# Mutating a nanobody against an SMI1/KNR4 family protein

The target is an SMI1/KNR4 family protein from Micrococcales.

Target sequence: MTQRPALPELYERMVEAELTEIHPWALLLGDKWEHRATHIEEVFPGWEIVPFARRTDNDDVACWDGHRVVLIDDYDLMRDNGVVRRHVMREYPSMDEWLHTAVQDFIEFGPL

Starting nanobody, numbered sequentially along the chain: EVQLVESGGGLVQAGGSLRLSCVASGITKSAALWAWYRQPPGNERDWVATILLDLELYADSVKGRFTVSRDNAKNTLYLQMNSLEPEDTATYYCWDLFFSIWGQGTLVTVSS

In silico complex, binder last:
Amino acid sequence: MTQRPALPELYERMVEAELTEIHPWALLLGDKWEHRATHIEEVFPGWEIVPFARRTDNDDVACWDGHRVVLIDDYDLMRDNGVVRRHVMREYPSMDEWLHTAVQDFIEFGPL
Amino acid sequence: EVQLVESGGGLVQAGGSLRLSCVASGITKSAALWAWYRQPPGNERDWVATILLDLELYADSVKGRFTVSRDNAKNTLYLQMNSLEPEDTATYYCWDLFFSIWGQGTLVTVSS
């Protein structure tokens, strides 16, 4: 881990507003962030992505690559000819779009 | 005790406008995510609009006609409703993610 892109300003605003859980998403903070970032570097060496949120229902992780959000699975790996594949299950053109989708999904299931 | 109180409902002719307010009392922190829902007579509650930080989301049926906004200094959420139609007739509810609570509702009746 040598350099990672800075997270968008939206991320800081979410943390400051204590908007850290929108089921099933939970932000990766503190030690949880460090552990997940370390694991991603071990599994996908040299992929300059920053994890920022995980799904609590299936443990998929949303990462920022400096330009977009990519949704990945760093535990159930895909391989091409024995080499770990950097498979992007879904992408969002911005963290704003990821958040919009997360809120829309939350709204669909109703408030608690 | 935290409470949400909606106001601004009433009887209005089709094509008219109303501005709803939702005042949050008993809280000391700005809500990161607020929403308006509505329940037409004899029907299920439907999502109308959400404000999340500075992001605004709208149901397709109200896009371009309704505007959600807030005043954090007053702990107040607003819904500006323009070009009202008879199908907008409903009890309008405010909802707050942080406290997971609902207001008592304000009735909007749109006559043809």

Every structure and outcome here is a computed prediction, with no experiment to confirm it.

## Step 1: glycine in place of Leu52, histidine in place of Leu53

In the binder's CDR2, Leu52 rests on the target's Leu19, Leu99 and Val103, and Leu53 on Arg13 and Met14. I can only afford variants that improve binding. Does this one qualify?

Prediction: It doesn't; binding drops sharply, and no reliable pose emerges. Losing two leucines probably leaves a hydrophobic patch poorly covered. The starting design remains the parent, the best so far on which each step builds.

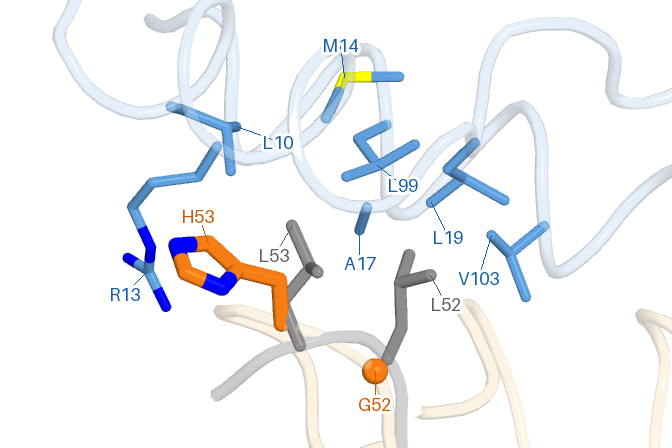
Gly52 and His53 overlaid on the parent's pose near target Met14, Leu19 and Val103, with old side chains gray, new ones orange and target residues blue. Throughout, dashed lines are the polar contacts of just the one model drawn; the text counts only contacts that most of the models share.

## Step 2: tyrosine in place of Trp95, isoleucine in place of Phe98

In CDR3, Trp95 lies against the target's Phe106 and Pro111, while Phe98 grazes Glu18. Do these mutations improve or worsen binding?

Prediction: They worsen it, and the binder's placement becomes uncertain. Tyrosine may cover less of the surface than tryptophan does.

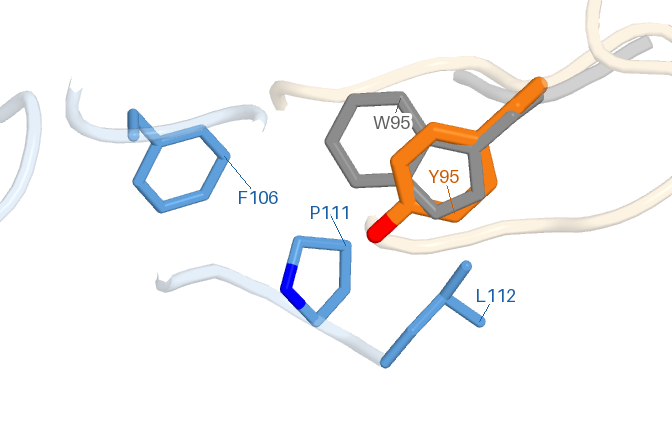
Tyrosine in place of Trp95, near target Phe106, Pro111 and Leu112.

## Step 3: glycine in place of Asp54, isoleucine in place of Leu55

The binder's Asp54 forms a salt bridge with the target's Arg13, and Leu55 brushes Asp96 and Leu99. Is this variant's binding stronger or weaker?

Prediction: Weaker. Gly54 hardly reaches Arg13, and Ile55 only skims the target's Leu10 and Asp96. A new backbone hydrogen bond from the binder's Leu53 to Arg13 apparently fails to compensate for the lost charge pair.

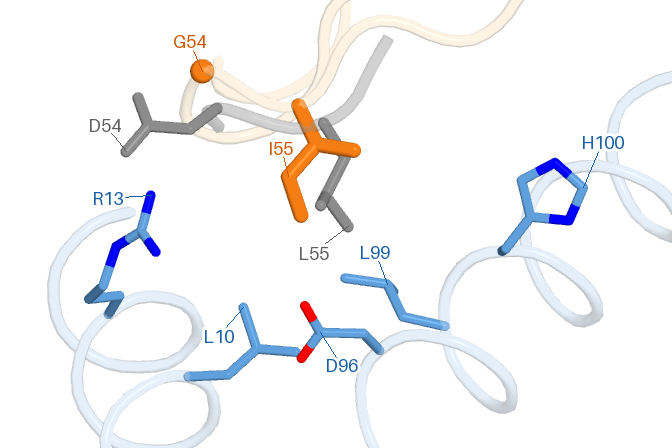
Gly54 and Ile55 near target Leu10, Arg13 and Asp96.

## Step 4: aspartate in place of Leu52, glutamate in place of Asp54, phenylalanine in place of Leu57

Leu52 covers the target's Leu19, Leu99 and Val103, Asp54 pairs with Arg13, and Leu57 meets His100 and Val103. How would this variant's affinity compare with the parent's?

Prediction: Lower, with no dependable pose. Burying aspartate's charge among hydrophobic side chains is one plausible cost.

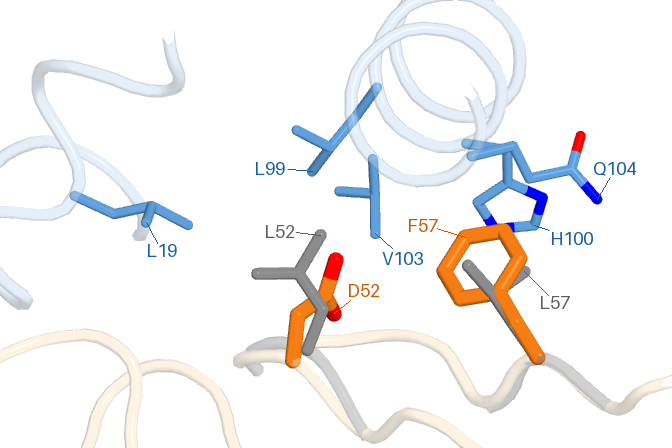
Asp52 and Phe57 overlaid on the parent's pose near target Leu19, His100 and Val103.

## Step 5: tyrosine in place of Asp54, alanine in place of Leu55, isoleucine in place of Leu57

Asp54 pairs with the target's Arg13, Leu55 grazes Asp96 and Leu99, and Leu57 leans on His100 and Val103. How do these mutations alter the interaction?

Prediction: It is greatly diminished, and the complex cannot be modelled confidently. Removing a charge while reshaping two hydrophobic side chains may be too much for CDR2.

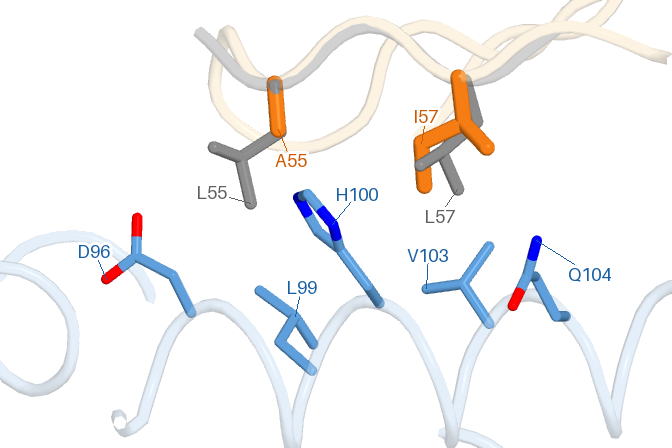
Ala55 and Ile57 overlaid on the parent's pose near target Leu99, His100 and Val103.

## Step 6: threonine in place of Ala32, valine in place of Leu55, isoleucine in place of Leu57

Ala32, in CDR1, touches the target's Leu19. Leu55 skims Asp96 and Leu99, and Leu57 contacts His100 and Val103. If only better binders are worth making, does this one qualify?

Prediction: No; binding goes down and the pose is uncertain. All three new side chains branch close to the backbone, which might hinder their fit.

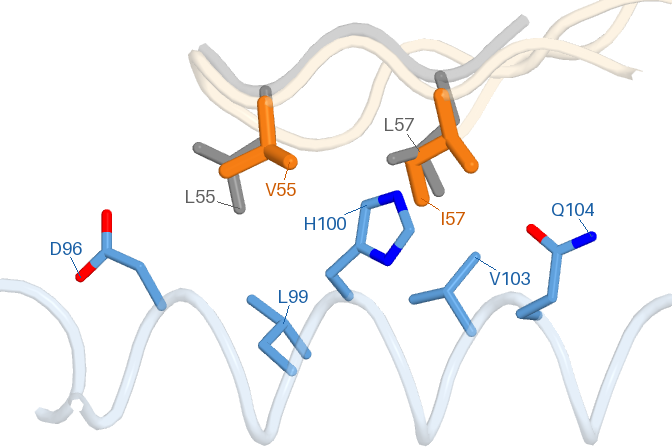
Val55 and Ile57 near target Leu99, His100 and Val103.

## Step 7: phenylalanine in place of Leu53, glutamate in place of Asp54

Leu53 sits on the target's Arg13 and Met14, and Asp54 pairs with Arg13. Does this change help or hurt binding?

Prediction: Neither; it looks neutral, so the parent stays. Phe53 additionally reaches Leu10 and Ala17, and Glu54 keeps the salt bridge. The binder's Lys29, Ala32 and Leu52 lose packing against Glu18, Leu19 and Val103 respectively, perhaps cancelling the gain.

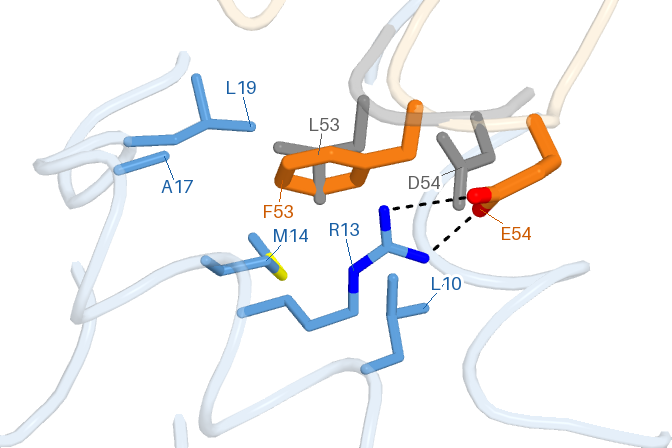
Phe53 and Glu54 near target Leu10, Arg13, Met14 and Ala17.

## Step 8: isoleucine in place of both Leu53 and Leu55

Leu53 contacts the target's Arg13 and Met14, while Leu55 lightly touches Asp96 and Leu99. Which word fits the variant's binding, stronger or weaker?

Prediction: Weaker, without a trustworthy pose. Isoleucine matches leucine in size and is similarly hydrophobic, so shape probably matters here.

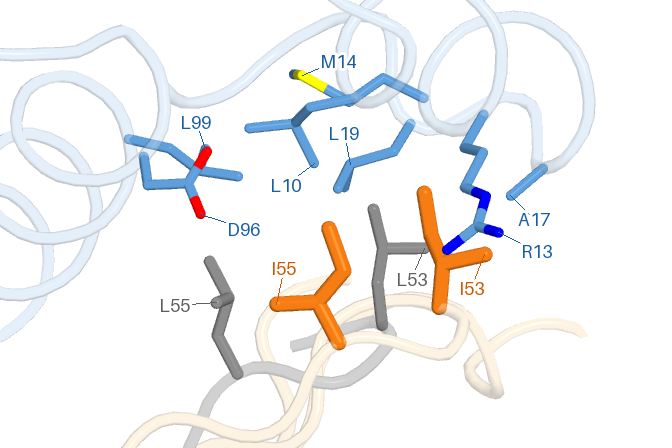
Ile53 and Ile55 near target Arg13, Met14 and Leu99.

## Step 9: glutamine in place of Thr50, proline in place of Leu57, asparagine in place of Leu97

Thr50 grazes the target's Val103 and Ile107, Leu57 meets His100 and Val103, and Leu97, in CDR3, lies on Phe106. Imagine the parent with only these mutations. How would its affinity compare?

Prediction: Far lower, and no convincing pose is found. Proline may distort the backbone, and the two amides may suit these hydrophobic surfaces poorly.

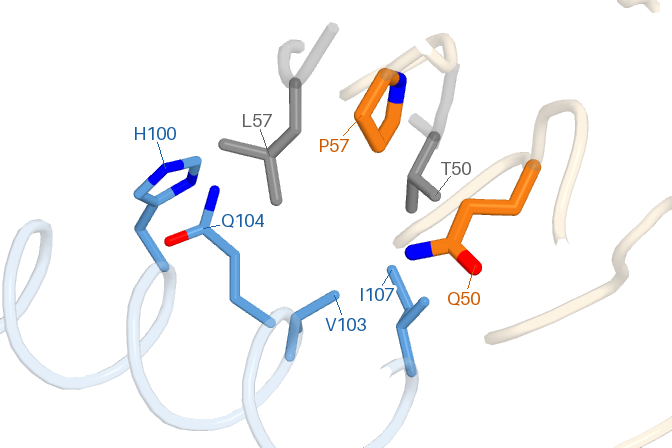
Gln50 and Pro57 near target His100, Val103 and Ile107.

## Step 10: phenylalanine in place of Leu53, alanine in place of Leu97

Leu53 rests on the target's Arg13 and Met14, and Leu97 on Phe106. What happens to the interaction?

Prediction: It is much diminished, with no reliable placement. Since Phe53 is tolerated in step 7, suspicion falls on alanine, which may be too short to cover Phe106.

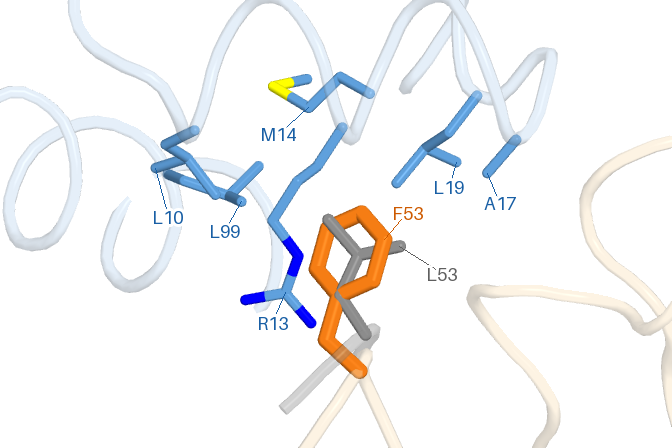
Phenylalanine in place of Leu53, near target Arg13, Met14 and Leu19.

## Step 11: tyrosine in place of Leu33, arginine in place of Phe98

Leu33, in CDR1, touches the target's Val103, and Phe98 just brushes Glu18. My budget covers only improved binders. Does this variant qualify?

Prediction: It does; binding rises greatly, and this becomes the parent. Tyr33 spans Leu19, Val103 and Phe106, while Arg98 lies against Glu18 and forms a salt bridge with it. The binder's Lys29 gains a hydrogen bond to the target's Glu16 backbone, Ala32 meets Ala17, and Trp95 trades Pro111 for Leu112. Broader packing and matched charges could both contribute.

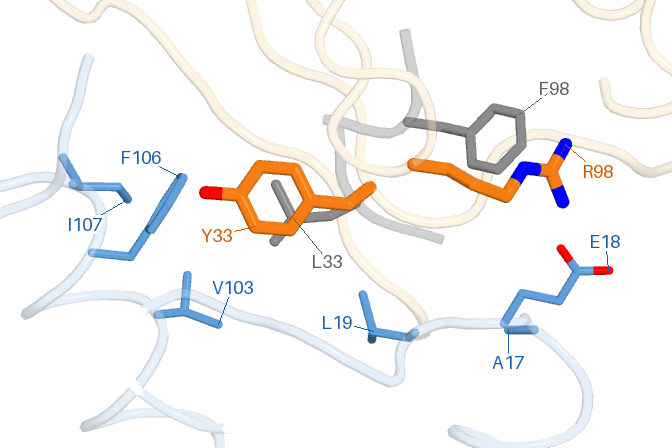
Tyr33 and Arg98 near target Glu18, Leu19, Val103 and Phe106.

## Step 12: leucine in place of Ala32, threonine in place of Leu57, phenylalanine in place of Trp95

Ala32 touches the target's Ala17, Leu57 contacts His100 and Val103, and Trp95 covers Phe106 and Leu112. Is binding improved or worsened?

Prediction: Greatly worsened, and the pose shifts. Leu32 still meets Ala17, but Thr57 moves to Asp96 and hydrogen-bonds to His100, while Phe95 moves to Ile107. The binder's Tyr33 and Trp47 also reach His100, and Lys29 loses Glu16 and Glu18. The new contacts seem a poor substitute for the old.

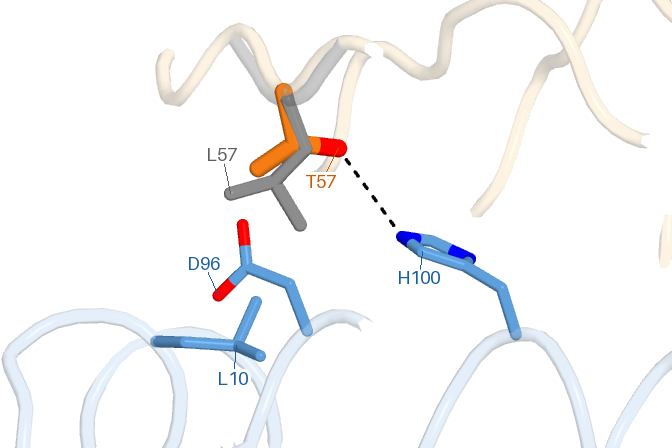
Threonine in place of Leu57 near target Leu10, Asp96 and His100, with the parent overlaid on the variant's pose.

## Step 13: glycine in place of Leu52, methionine in place of Leu97

Leu52 nestles against the target's Leu19, Leu99 and Val103, and Leu97 against Phe106. Stronger binding or weaker?

Prediction: Much weaker, with an unresolved pose. As in step 1, glycine may leave a gap or loosen the loop, though methionine's share is unknown.

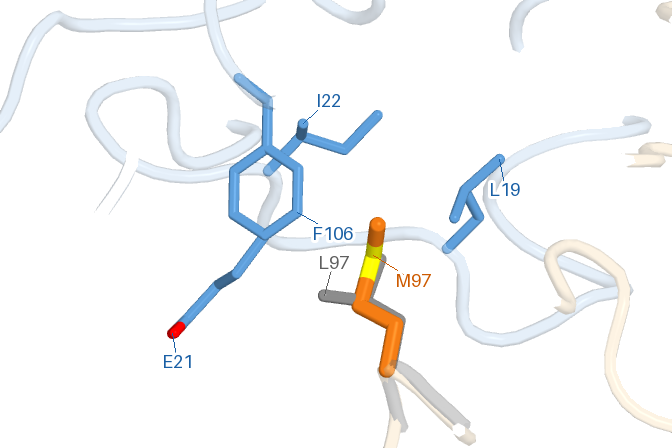
Methionine in place of Leu97, overlaid on the parent's pose near target Leu19, Ile22 and Phe106.

## Step 14: valine in place of Leu52, phenylalanine in place of Leu53, histidine in place of Leu97

In this parent, Leu52 contacts the target's Leu19, Leu99 and Val103, Leu53 touches Leu19, and Leu97 meets Phe106. How would affinity compare after these mutations?

Prediction: Higher, and all three are carried forward. Val52 keeps only Val103, while Phe53 spreads over Leu10, Arg13, Met14, Ala17, Leu19 and Leu99. His97 contacts Leu19, Ile22 and Phe106 and hydrogen-bonds to the Glu21 backbone, and Tyr33 gains Ile22. Valine may make room for the neighboring ring. The wider packing seems to outweigh losing the binder's Asp54 and Arg98 salt bridges and its Ala32 contact.

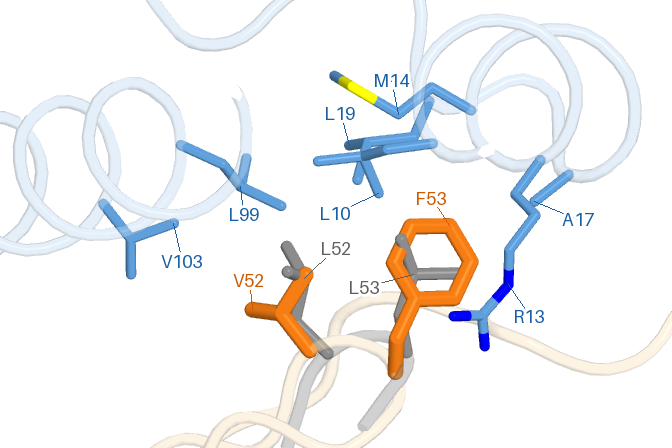
Val52 and Phe53 near target Met14, Leu19, Leu99 and Val103.

## Step 15: phenylalanine in place of Tyr33, leucine in place of Phe53

Tyr33 touches the target's Leu19, Ile22, Val103 and Phe106, and Phe53 covers Leu10, Arg13, Met14, Ala17, Leu19 and Leu99. How is the interaction altered?

Prediction: It is essentially unchanged, and the parent is kept. Phe33 loses Val103, and Leu53 holds only Arg13, Met14 and Leu19. The binder's Lys29 and Arg98 loosen from Glu18, and His97 leaves Ile22. Asp54 regains its Arg13 salt bridge and Thr50 meets Ile107, possibly balancing these losses.

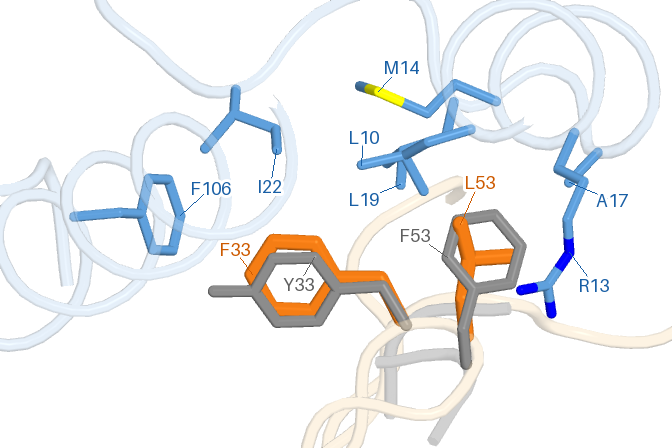
Phe33 and Leu53 near target Met14, Leu19, Ile22 and Phe106.

## Step 16: isoleucine in place of Leu55, glutamine in place of Leu57

Both leucines now rest on the target's His100 and Val103, and Leu57 also reaches Gln104. If I can fund only gains in binding, does this variant qualify?

Prediction: No; binding falls. Ile55 swaps Val103 for Leu99, while Gln57 keeps the same partners. These contacts explain little, though polar glutamine may suit Val103 less well.

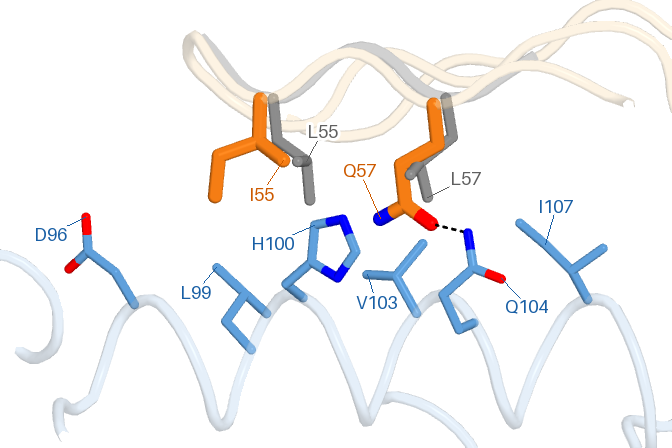
Ile55 and Gln57 near target Leu99, His100, Val103 and Gln104.

## Step 17: leucine in place of Phe53, methionine in place of Trp95

Phe53 covers the target's Leu10, Arg13, Met14, Ala17, Leu19 and Leu99, and Trp95 lies on Phe106 and Leu112. Does this pair improve or worsen binding?

Prediction: It worsens it. Leu53 retains Arg13, Met14 and Leu19, and Met95 only Leu112. The binder's Asp54 salt bridge returns, but His97 loses its hydrogen bond, and Lys29 and Arg98 loosen from Glu18. Because Leu53 is tolerated in step 15, losing tryptophan's ring is the likelier cause.

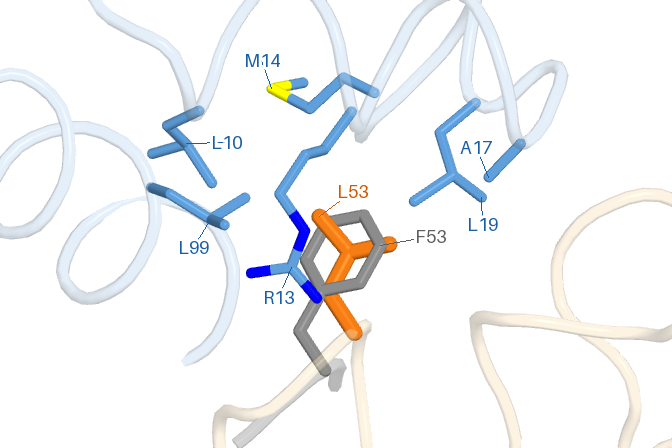
Leucine in place of Phe53, near target Arg13, Met14 and Leu19.

## The best design

The step 14 variant, carrying Tyr33, Val52, Phe53, His97 and Arg98, has a confidently modelled interface and is predicted to bind far better than the starting nanobody.

Final sequence: EVQLVESGGGLVQAGGSLRLSCVASGITKSAAYWAWYRQPPGNERDWVATIVFDLELYADSVKGRFTVSRDNAKNTLYLQMNSLEPEDTATYYCWDHRFSIWGQGTLVTVSS

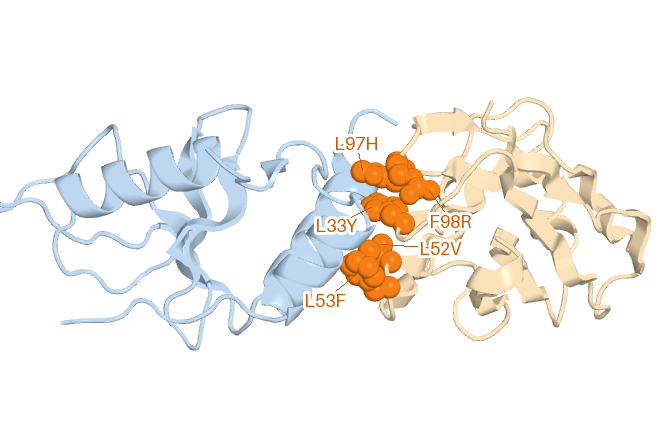
The final complex, with the target pale blue, the binder pale orange and the mutated side chains as orange spheres.

## What does this target want from a binder?

The predictions favor broad hydrophobic coverage, largely by rings. An aromatic residue at binder position 33 spans the target's Leu19, Ile22, Val103 and Phe106, and His97 adds packing there along with a hydrogen bond to the Glu21 backbone. The binder's Trp95 covers Phe106 and Leu112, with framework Tyr37 and Trp102 also on Leu112, and Trp47 on Ile107.

In CDR2, they favor a hydrophobic residue at 52, phenylalanine or leucine at 53 facing the target's Arg13 and Met14, and leucines at 55 and 57 against His100 and Val103. The target's Glu18 appears to suit positive neighbors, the binder's Lys29 and Arg98, while the salt bridge to Arg13 seems dispensable when packing improves.

They disfavor glycine or aspartate at 52, alanine or asparagine at 97, and every tested replacement of Leu55, Leu57 or Trp95. Each step combines mutations, so these preferences for individual positions remain inferences.